The target is a bacterial YdhG-like domain-containing protein. The nanobody variants compared here address a site where a helix near its C-terminus lies beside short strands and their adjoining loops.

Target sequence: MLEYLEKLPEKERIALDKLRSQVQSLVPMAEEGLSRGVPFYYYLGKRVVGFRSSKKHLSFFIMDGRVLKDFSDKLETFDHSSTVLRFTADKPLPEALIAQLVRARISEIDHQLTKKT

Starting nanobody: EVQLVESGGGLVQPGGSLRLSCAASGFTFSNYVMSWVRQAPGKGLEWVAVILPVLGNTDYVDSVKGRFTISRDNAKKSLYLQMNSLRAEDTAVYYCARVKYKRGDNNGRAFDVRGQGTLVTVSS

Predicted starting complex, target first:
Amino acid sequence: MLEYLEKLPEKERIALDKLRSQVQSLVPMAEEGLSRGVPFYYYLGKRVVGFRSSKKHLSFFIMDGRVLKDFSDKLETFDHSSTVLRFTADKPLPEALIAQLVRARISEIDHQLTKKT
Amino acid sequence: EVQLVESGGGLVQPGGSLRLSCAASGFTFSNYVMSWVRQAPGKGLEWVAVILPVLGNTDYVDSVKGRFTISRDNAKKSLYLQMNSLRAEDTAVYYCARVKYKRGDNNGRAFDVRGQGTLVTVSS
Repeated sequence: MLEYLEKLPEKERIALDKLRSQVQSLVPMAEEGLSRGVPFYYYLGKRVVGFRSSKKHLSFFIMDGRVLKDFSDKLETFDHSSTVLRFTADKPLPEALIAQLVRARISEIDHQLTKKT
Repeated sequence: EVQLVESGGGLVQPGGSLRLSCAASGFTFSNYVMSWVRQAPGKGLEWVAVILPVLGNTDYVDSVKGRFTISRDNAKKSLYLQMNSLRAEDTAVYYCARVKYKRGDNNGRAFDVRGQGTLVTVSS
């Protein structure tokens, strides 16, 4: 994660580092890793969220599960798909929205791990 | 050094209650999935209950659902098992266990540390 962020332009690095800090606060035991070259956080072996900087925008990924689809009504004013929220360093995602999405993804993972018993 | 120390076992009549405690030290307790497992005389280990760290979700083996409640107190680094409506088949040594999931591991019964156990005997 740090090696990825160090290569970014300053504004993008600051914006993603803030997002990184918020995810770490919400899921303190999350492990950092790469999924196909993209930085991701893992909770109990499952992908939670990932980040990327591109030429045109920043991306907040929730690649697994249904969180972004289930939140579609709350995301109508955001550039999104079923797997990504797109934003810019000048227009960061609201902290309350990020907290809701991350907790919803953690709830999905908890259900997956408890249902198989 | 990681340590898990169980207490609260004893002799109880059928239909009675016990509360097991587990004191954890040497690791960041609040970061880990915690579990209770038991071993009845002459038998293997049986997974009993699990509690997940972030949202506190729980699960139980079918034979104890509705009778046992797992809980945790992260500030006290403690795990608990409230056992109600105890039956003779609940007689076992009960172990507190720390669970470690890995990528691709779907077995919630895997653990890397357990305590010495506490004996629960349910007998008339």

Every structure and outcome below is a computational prediction, and none comes from an assay. Residues are numbered sequentially along each chain, not by an antibody scheme. Each step alters the parent sequence, meaning the best design up to that point.

## Step 1: Arg103Val

The binder's Arg103, in CDR3, hydrogen-bonds to target Tyr42 and rests against it and Gly45. Valine is predicted to be tolerated, with no gain, so the parent sequence stays. It still touches Tyr42, suggesting that the hydrogen bond is dispensable here.

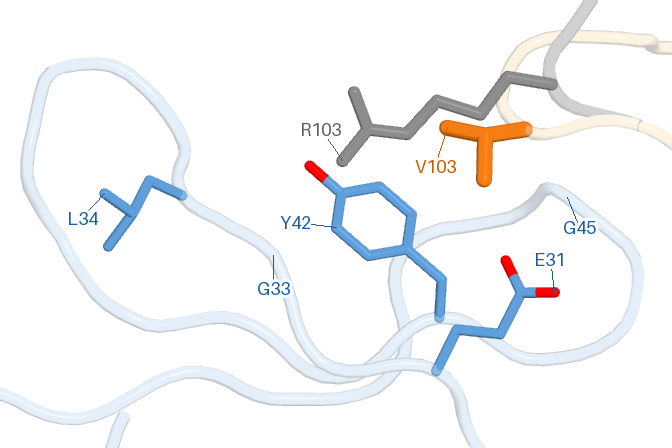
Arg103Val, with the old side chain gray, the new one orange, and target residues including Tyr42 and Gly45 blue. Dashes in these pictures mark polar contacts in a single prediction; the text counts only contacts that most of the models share.

## Step 2: Val33Trp

Val33 in CDR1 sits against target Leu44. The tryptophan variant is expected to be a much weaker binder and is set aside. It has no reliable modelled pose, perhaps because the large ring cannot fit where valine does.

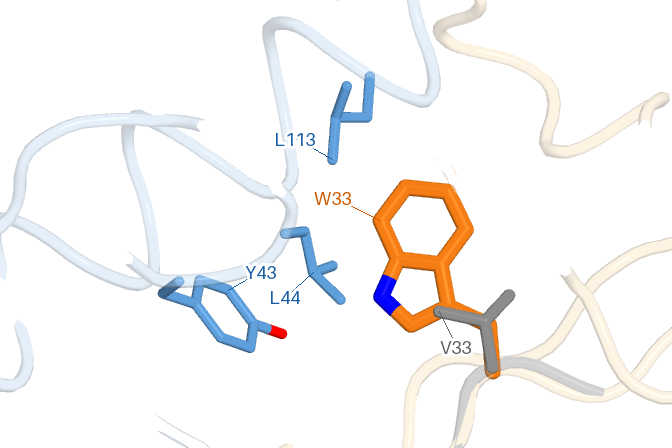
Val33Trp laid onto the parent's pose, near target Tyr43, Leu44 and Leu113.

## Step 3: Asn31Arg, Leu52Ile and Asn107Leu

The binder's Asn31 touches target Met29, Leu52 meets target Asp110 and Thr114, and Asn107 grazes target Lys116. The trio comes out far behind in the prediction and is dropped. No convincing complex emerges, and no single replacement can be blamed.

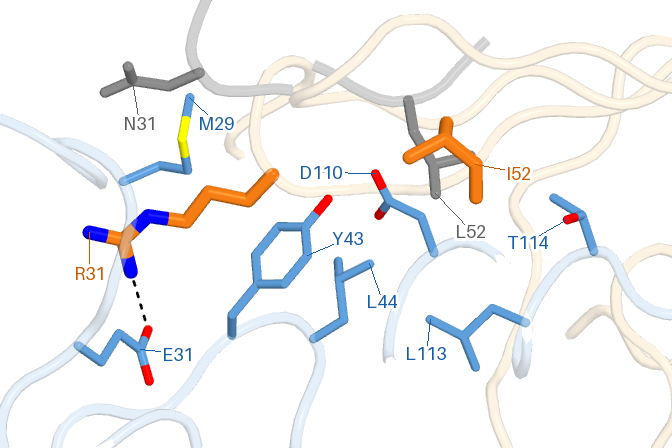
Leu52Ile and Asn31Arg, with target Met29, Asp110 and Thr114.

## Step 4: Asn106Gly

Asn106 in CDR3 hydrogen-bonds to target Lys46 and, through its backbone, to target Lys116. Glycine is predicted to be advantageous and joins the parent sequence. It only brushes target Lys46 and Leu113, so contacts do not explain the gain. Its flexible backbone may let the loop settle more comfortably.

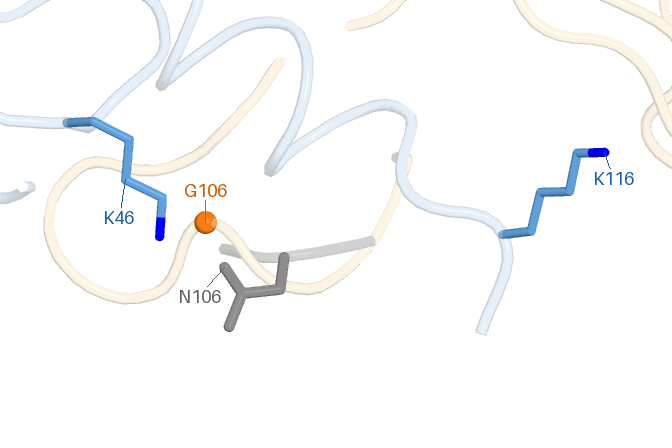
Asn106Gly beside target Lys46 and Lys116.

## Step 5: Gly108Asp

Gly108 in CDR3 makes no lasting contact with the target. Aspartate comes out level in the prediction and is not adopted. It finds no steady partner either, which probably explains the indifference.

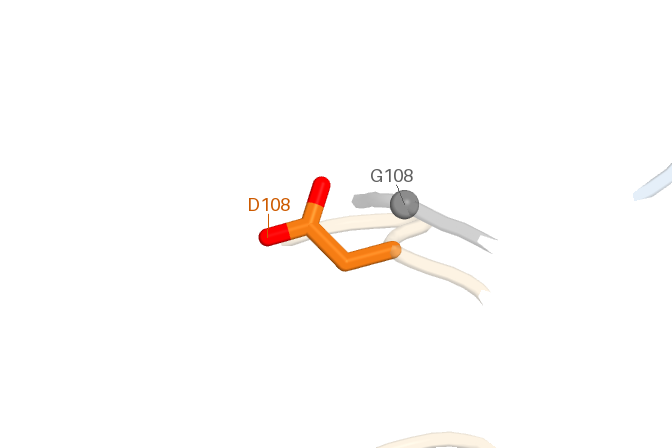
Gly108Asp, with no target residue close enough to draw.

## Step 6: Leu52Glu

Leu52 in CDR2 lies against Asp110 and Thr114 on the target helix. Glutamate is predicted to be severely damaging, so leucine remains. The variant cannot be placed with confidence, plausibly because it puts a negative charge beside the acidic Asp110.

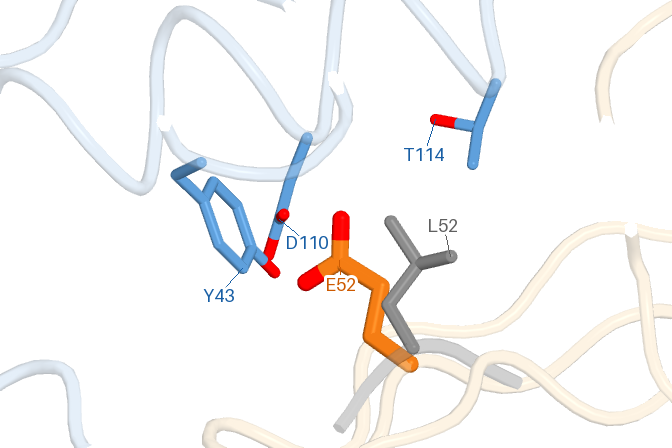
Leu52Glu laid onto the parent's pose, near target Tyr43, Asp110 and Thr114.

## Step 7: Arg103Ser

Serine replaces the binder arginine that contacts target Tyr42 and Gly45. This variant is expected to be a weaker binder and is not kept. Serine only skims Gly45 and loses Tyr42. Since valine retained that contact, some packing against the ring appears useful.

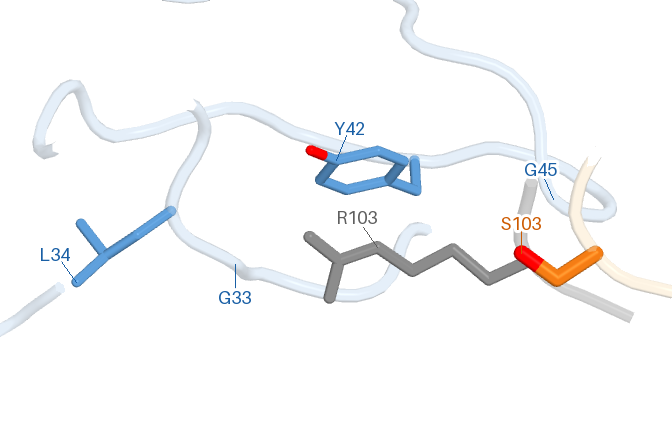
Arg103Ser near target Tyr42 and Gly45.

## Step 8: Leu55Tyr

Leu55 in CDR2 rests on target Ile106 and Ser107. Tyrosine comes out ahead in the prediction and is carried forward. It touches the same pair, while the binder's Asn57 loses its hydrogen bond to target Asp110. The broader ring may cover the helix well enough to compensate.

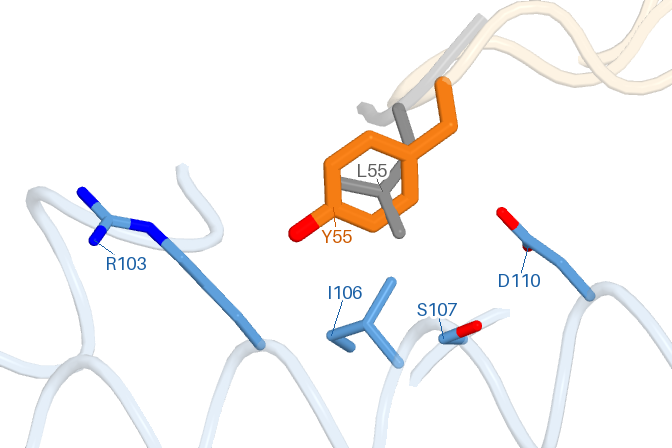
Leu55Tyr with target Ile106, Ser107 and Asp110.

## Step 9: Tyr55Val, Arg103His and Gly104Asn

The binder's Tyr55 contacts target Ile106 and Ser107, its Arg103 touches target Tyr42, and its Gly104 shares a backbone-to-backbone hydrogen bond with target Gly45. Replacing all three is predicted to be highly damaging, and the parent sequence stands. No dependable pose results. Disturbed backbone pairing is one possible cause, but the effects cannot be separated.

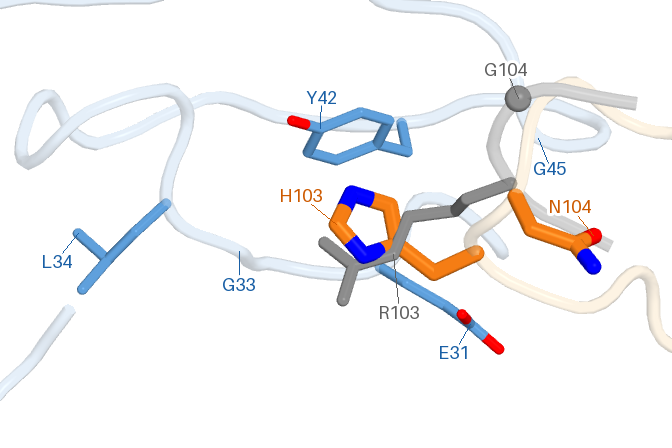
Arg103His and Gly104Asn near target Glu31, Tyr42 and Gly45.

## Step 10: Asp59Thr

Asp59 in CDR2 leans on target Thr114. The threonine variant is expected to be a stronger binder and becomes the parent sequence. It keeps that contact, although the binder's Arg109 loses a hydrogen bond to the backbone of target Leu113. A neutral side chain may be easier to shield from water here than a carboxylate.

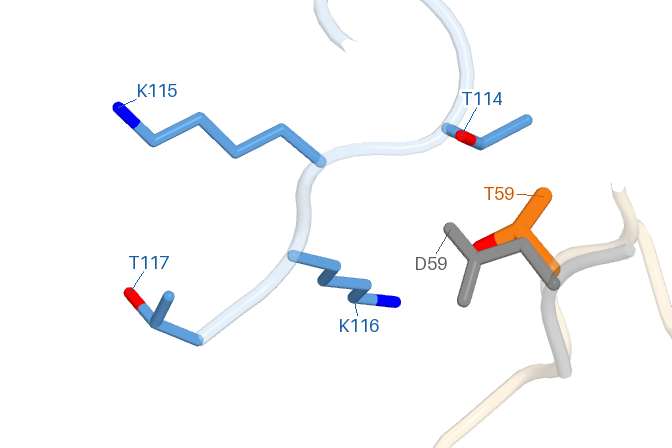
Asp59Thr beside target Thr114 and Lys115.

## Step 11: Leu52Phe

The binder's Leu52 now touches target Leu44, Asp110 and Thr114. Phenylalanine comes out far behind in the prediction and is not adopted. Yet it adds target Leu113 to those contacts, while binder Tyr55 reaches the target's Arg103 and binder Asn57 regains its bond to Asp110. These gains do not explain the result, though the ring might strain its surroundings.

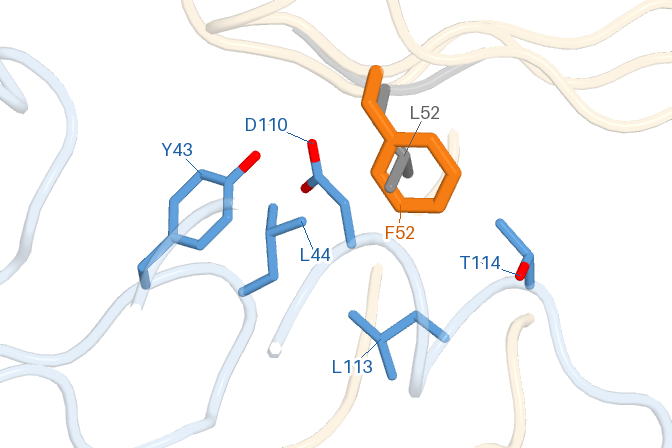
Leu52Phe among target Leu44, Asp110, Leu113 and Thr114.

## Step 12: Tyr55Leu

In the current parent sequence, Tyr55 touches only target Ile106. Returning to leucine is predicted to be damaging, so tyrosine stays. Leucine contacts Ile106 and Ser107, and the binder's Pro53, Asn57 and Asn107 gain contacts with target Tyr43, Asp110 and Lys46, respectively. The ranking agrees with step 8, but the added contacts do not account for it.

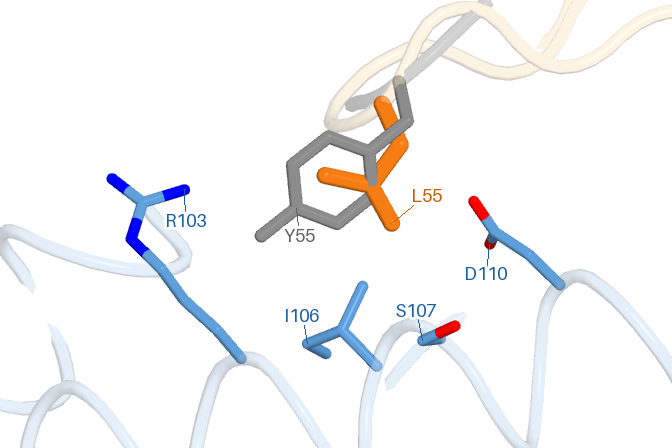
Tyr55Leu beside target Ile106 and Ser107.

## Step 13: Tyr101Thr

Tyr101 in CDR3 lies across target Leu44 and Leu113. With threonine, the nanobody is expected to be a far weaker binder, and tyrosine is retained. No trustworthy pose is found. Threonine is probably too short to span the two hydrophobic side chains.

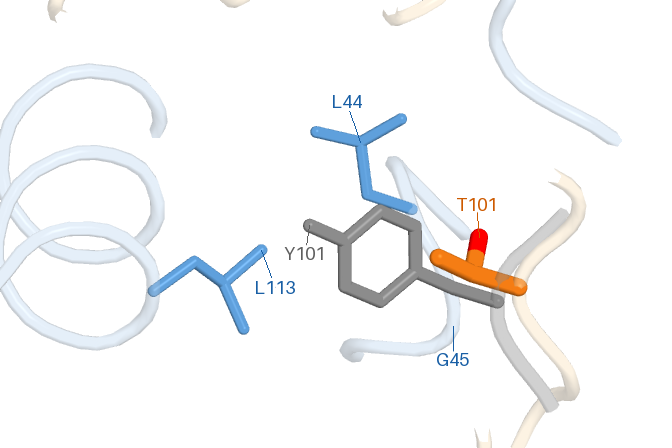
Tyr101Thr with target Leu44, Gly45 and Leu113.

## Step 14: Arg103Tyr

The binder's Arg103 now forms a salt bridge with target Glu31 and touches Tyr42. Tyrosine falls far behind in the prediction and is discarded. It keeps the Tyr42 contact but loses the salt bridge. Because uncharged valine was tolerated in an earlier parent, the rigid ring's bulk may matter alongside the lost charge.

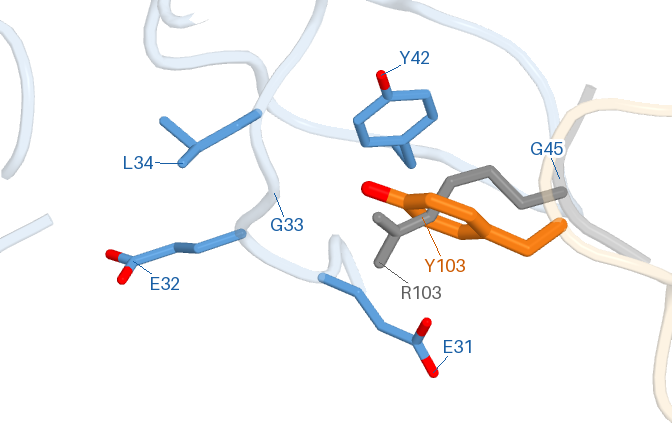
Arg103Tyr near target Glu31 and Tyr42.

## Step 15: Lys102Gln, Gly104His and Arg109Phe

In CDR3, Lys102 grazes target Gly45, Gly104 pairs with that residue's backbone, and Arg109 has no steady target partner. The combination is predicted to be very damaging and is left behind. It yields no credible pose. As in step 9, losing Gly104 is a suspect, though neither step isolates it.

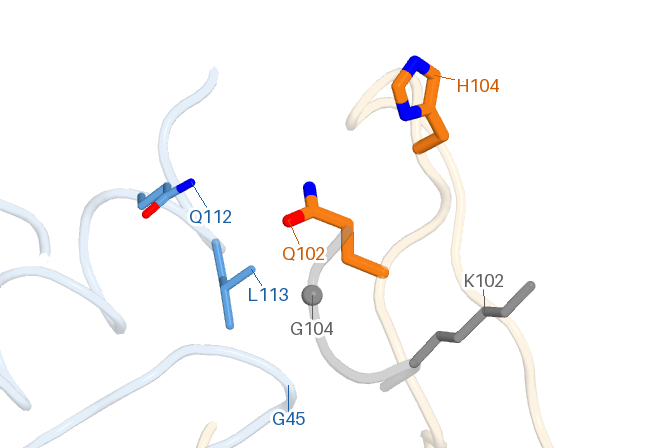
Lys102Gln and Gly104His laid onto the parent's pose, near target Gly45, Gln112 and Leu113.

## Step 16: Pro53Met

Pro53 in CDR2 nestles against target Met29. The methionine variant is expected to be a much weaker binder, so proline stays. Its placement is uncertain, possibly because proline's rigid ring is needed to shape the loop.

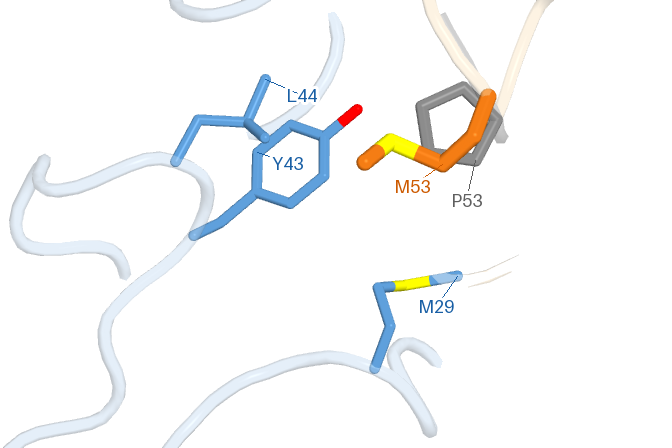
Pro53Met with target Met29, Tyr43 and Leu44.

## Step 17: Leu52Phe, Tyr55Leu and Gly108Asp

The binder's Leu52 touches target Leu44, Asp110 and Thr114, Tyr55 touches target Ile106, and Gly108 has no steady contact. Together the replacements come out ahead in the prediction, and all enter the parent sequence.

Phe52 adds target Leu113, Leu55 meets target Arg103, Ile106 and Ser107, and Asp108 hydrogen-bonds to target Thr117. Binder Pro53 takes over from Val54 against target Tyr43 and adds a backbone hydrogen bond to it, while binder Asn57 bonds to target Asp110 again.

Singly, two of these replacements were predicted to be damaging and the third, in an earlier parent, neutral. Perhaps the smaller Leu55 lets CDR2 accommodate Phe52, but no variant tests that pair alone.

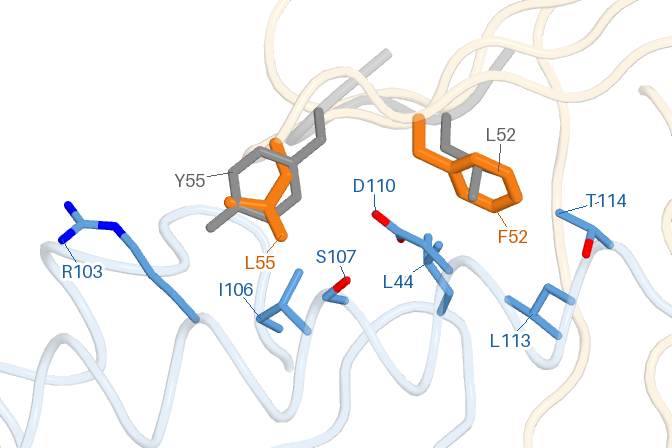
Leu52Phe and Tyr55Leu with target Leu44, Ile106, Asp110 and Leu113.

## Step 18: Lys102Asn

Lys102 in CDR3 makes only glancing contact with target Leu44 and Gly45. Asparagine is predicted to be tolerated without benefit, leaving the parent sequence unchanged. Its contacts are equally faint, suggesting that this side chain contributes little.

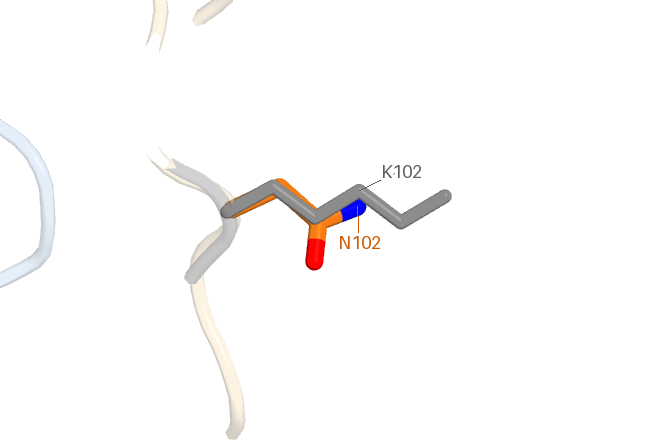
Lys102Asn, with no target residue near enough to draw.

## What the predictions favor

The best design is the one from step 17, which is expected to be a far stronger binder than the start and has a confidently modelled interface. It carries Leu52Phe, Asp59Thr, Asn106Gly and Gly108Asp.

Final nanobody: EVQLVESGGGLVQPGGSLRLSCAASGFTFSNYVMSWVRQAPGKGLEWVAVIFPVLGNTTYVDSVKGRFTISRDNAKKSLYLQMNSLRAEDTAVYYCARVKYKRGDGNDRAFDVRGQGTLVTVSS

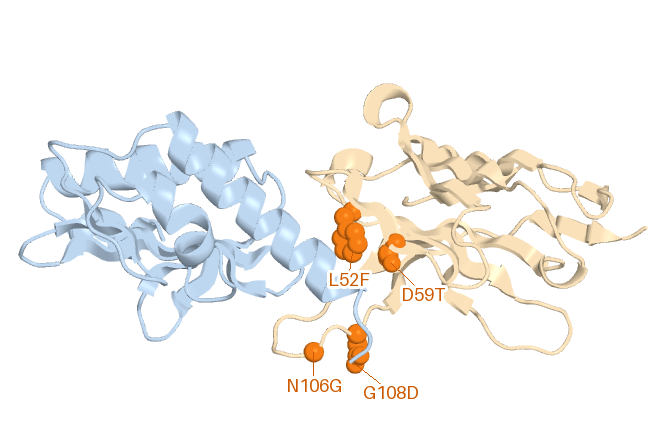
The final complex, with the target pale blue, the binder pale orange and side chains that differ from the start as orange spheres.

The predictions favor a closely fitted hydrophobic center. The binder's small Val33 and aromatic Phe52 and Tyr101 gather around target Leu44, with both rings also reaching Leu113. Its Pro53, Val54 and Leu55 cover target Met29, Tyr43 and Ile106. Binder positions 52 and 55 are best chosen together: leucine at 52 favors tyrosine at 55, while phenylalanine comes out ahead only alongside Leu55 and Asp108.

Around that center, the favored binder has neutral Thr59 against target Thr114, Asn57 bonded to target Asp110, and arginine at 103 against target Tyr42, where valine also served in the starting design. Its Gly104 and Gly106 offer backbone hydrogen bonds to target Gly45 and Lys46, while Asn107 and Asp108 reach target Gln112 and Thr117.

On the binder, the predictions argue against great bulk at 33, negative charge at 52, methionine for Pro53, a short side chain at 101, and serine or tyrosine at 103. More tentatively, they advise leaving Gly104 alone.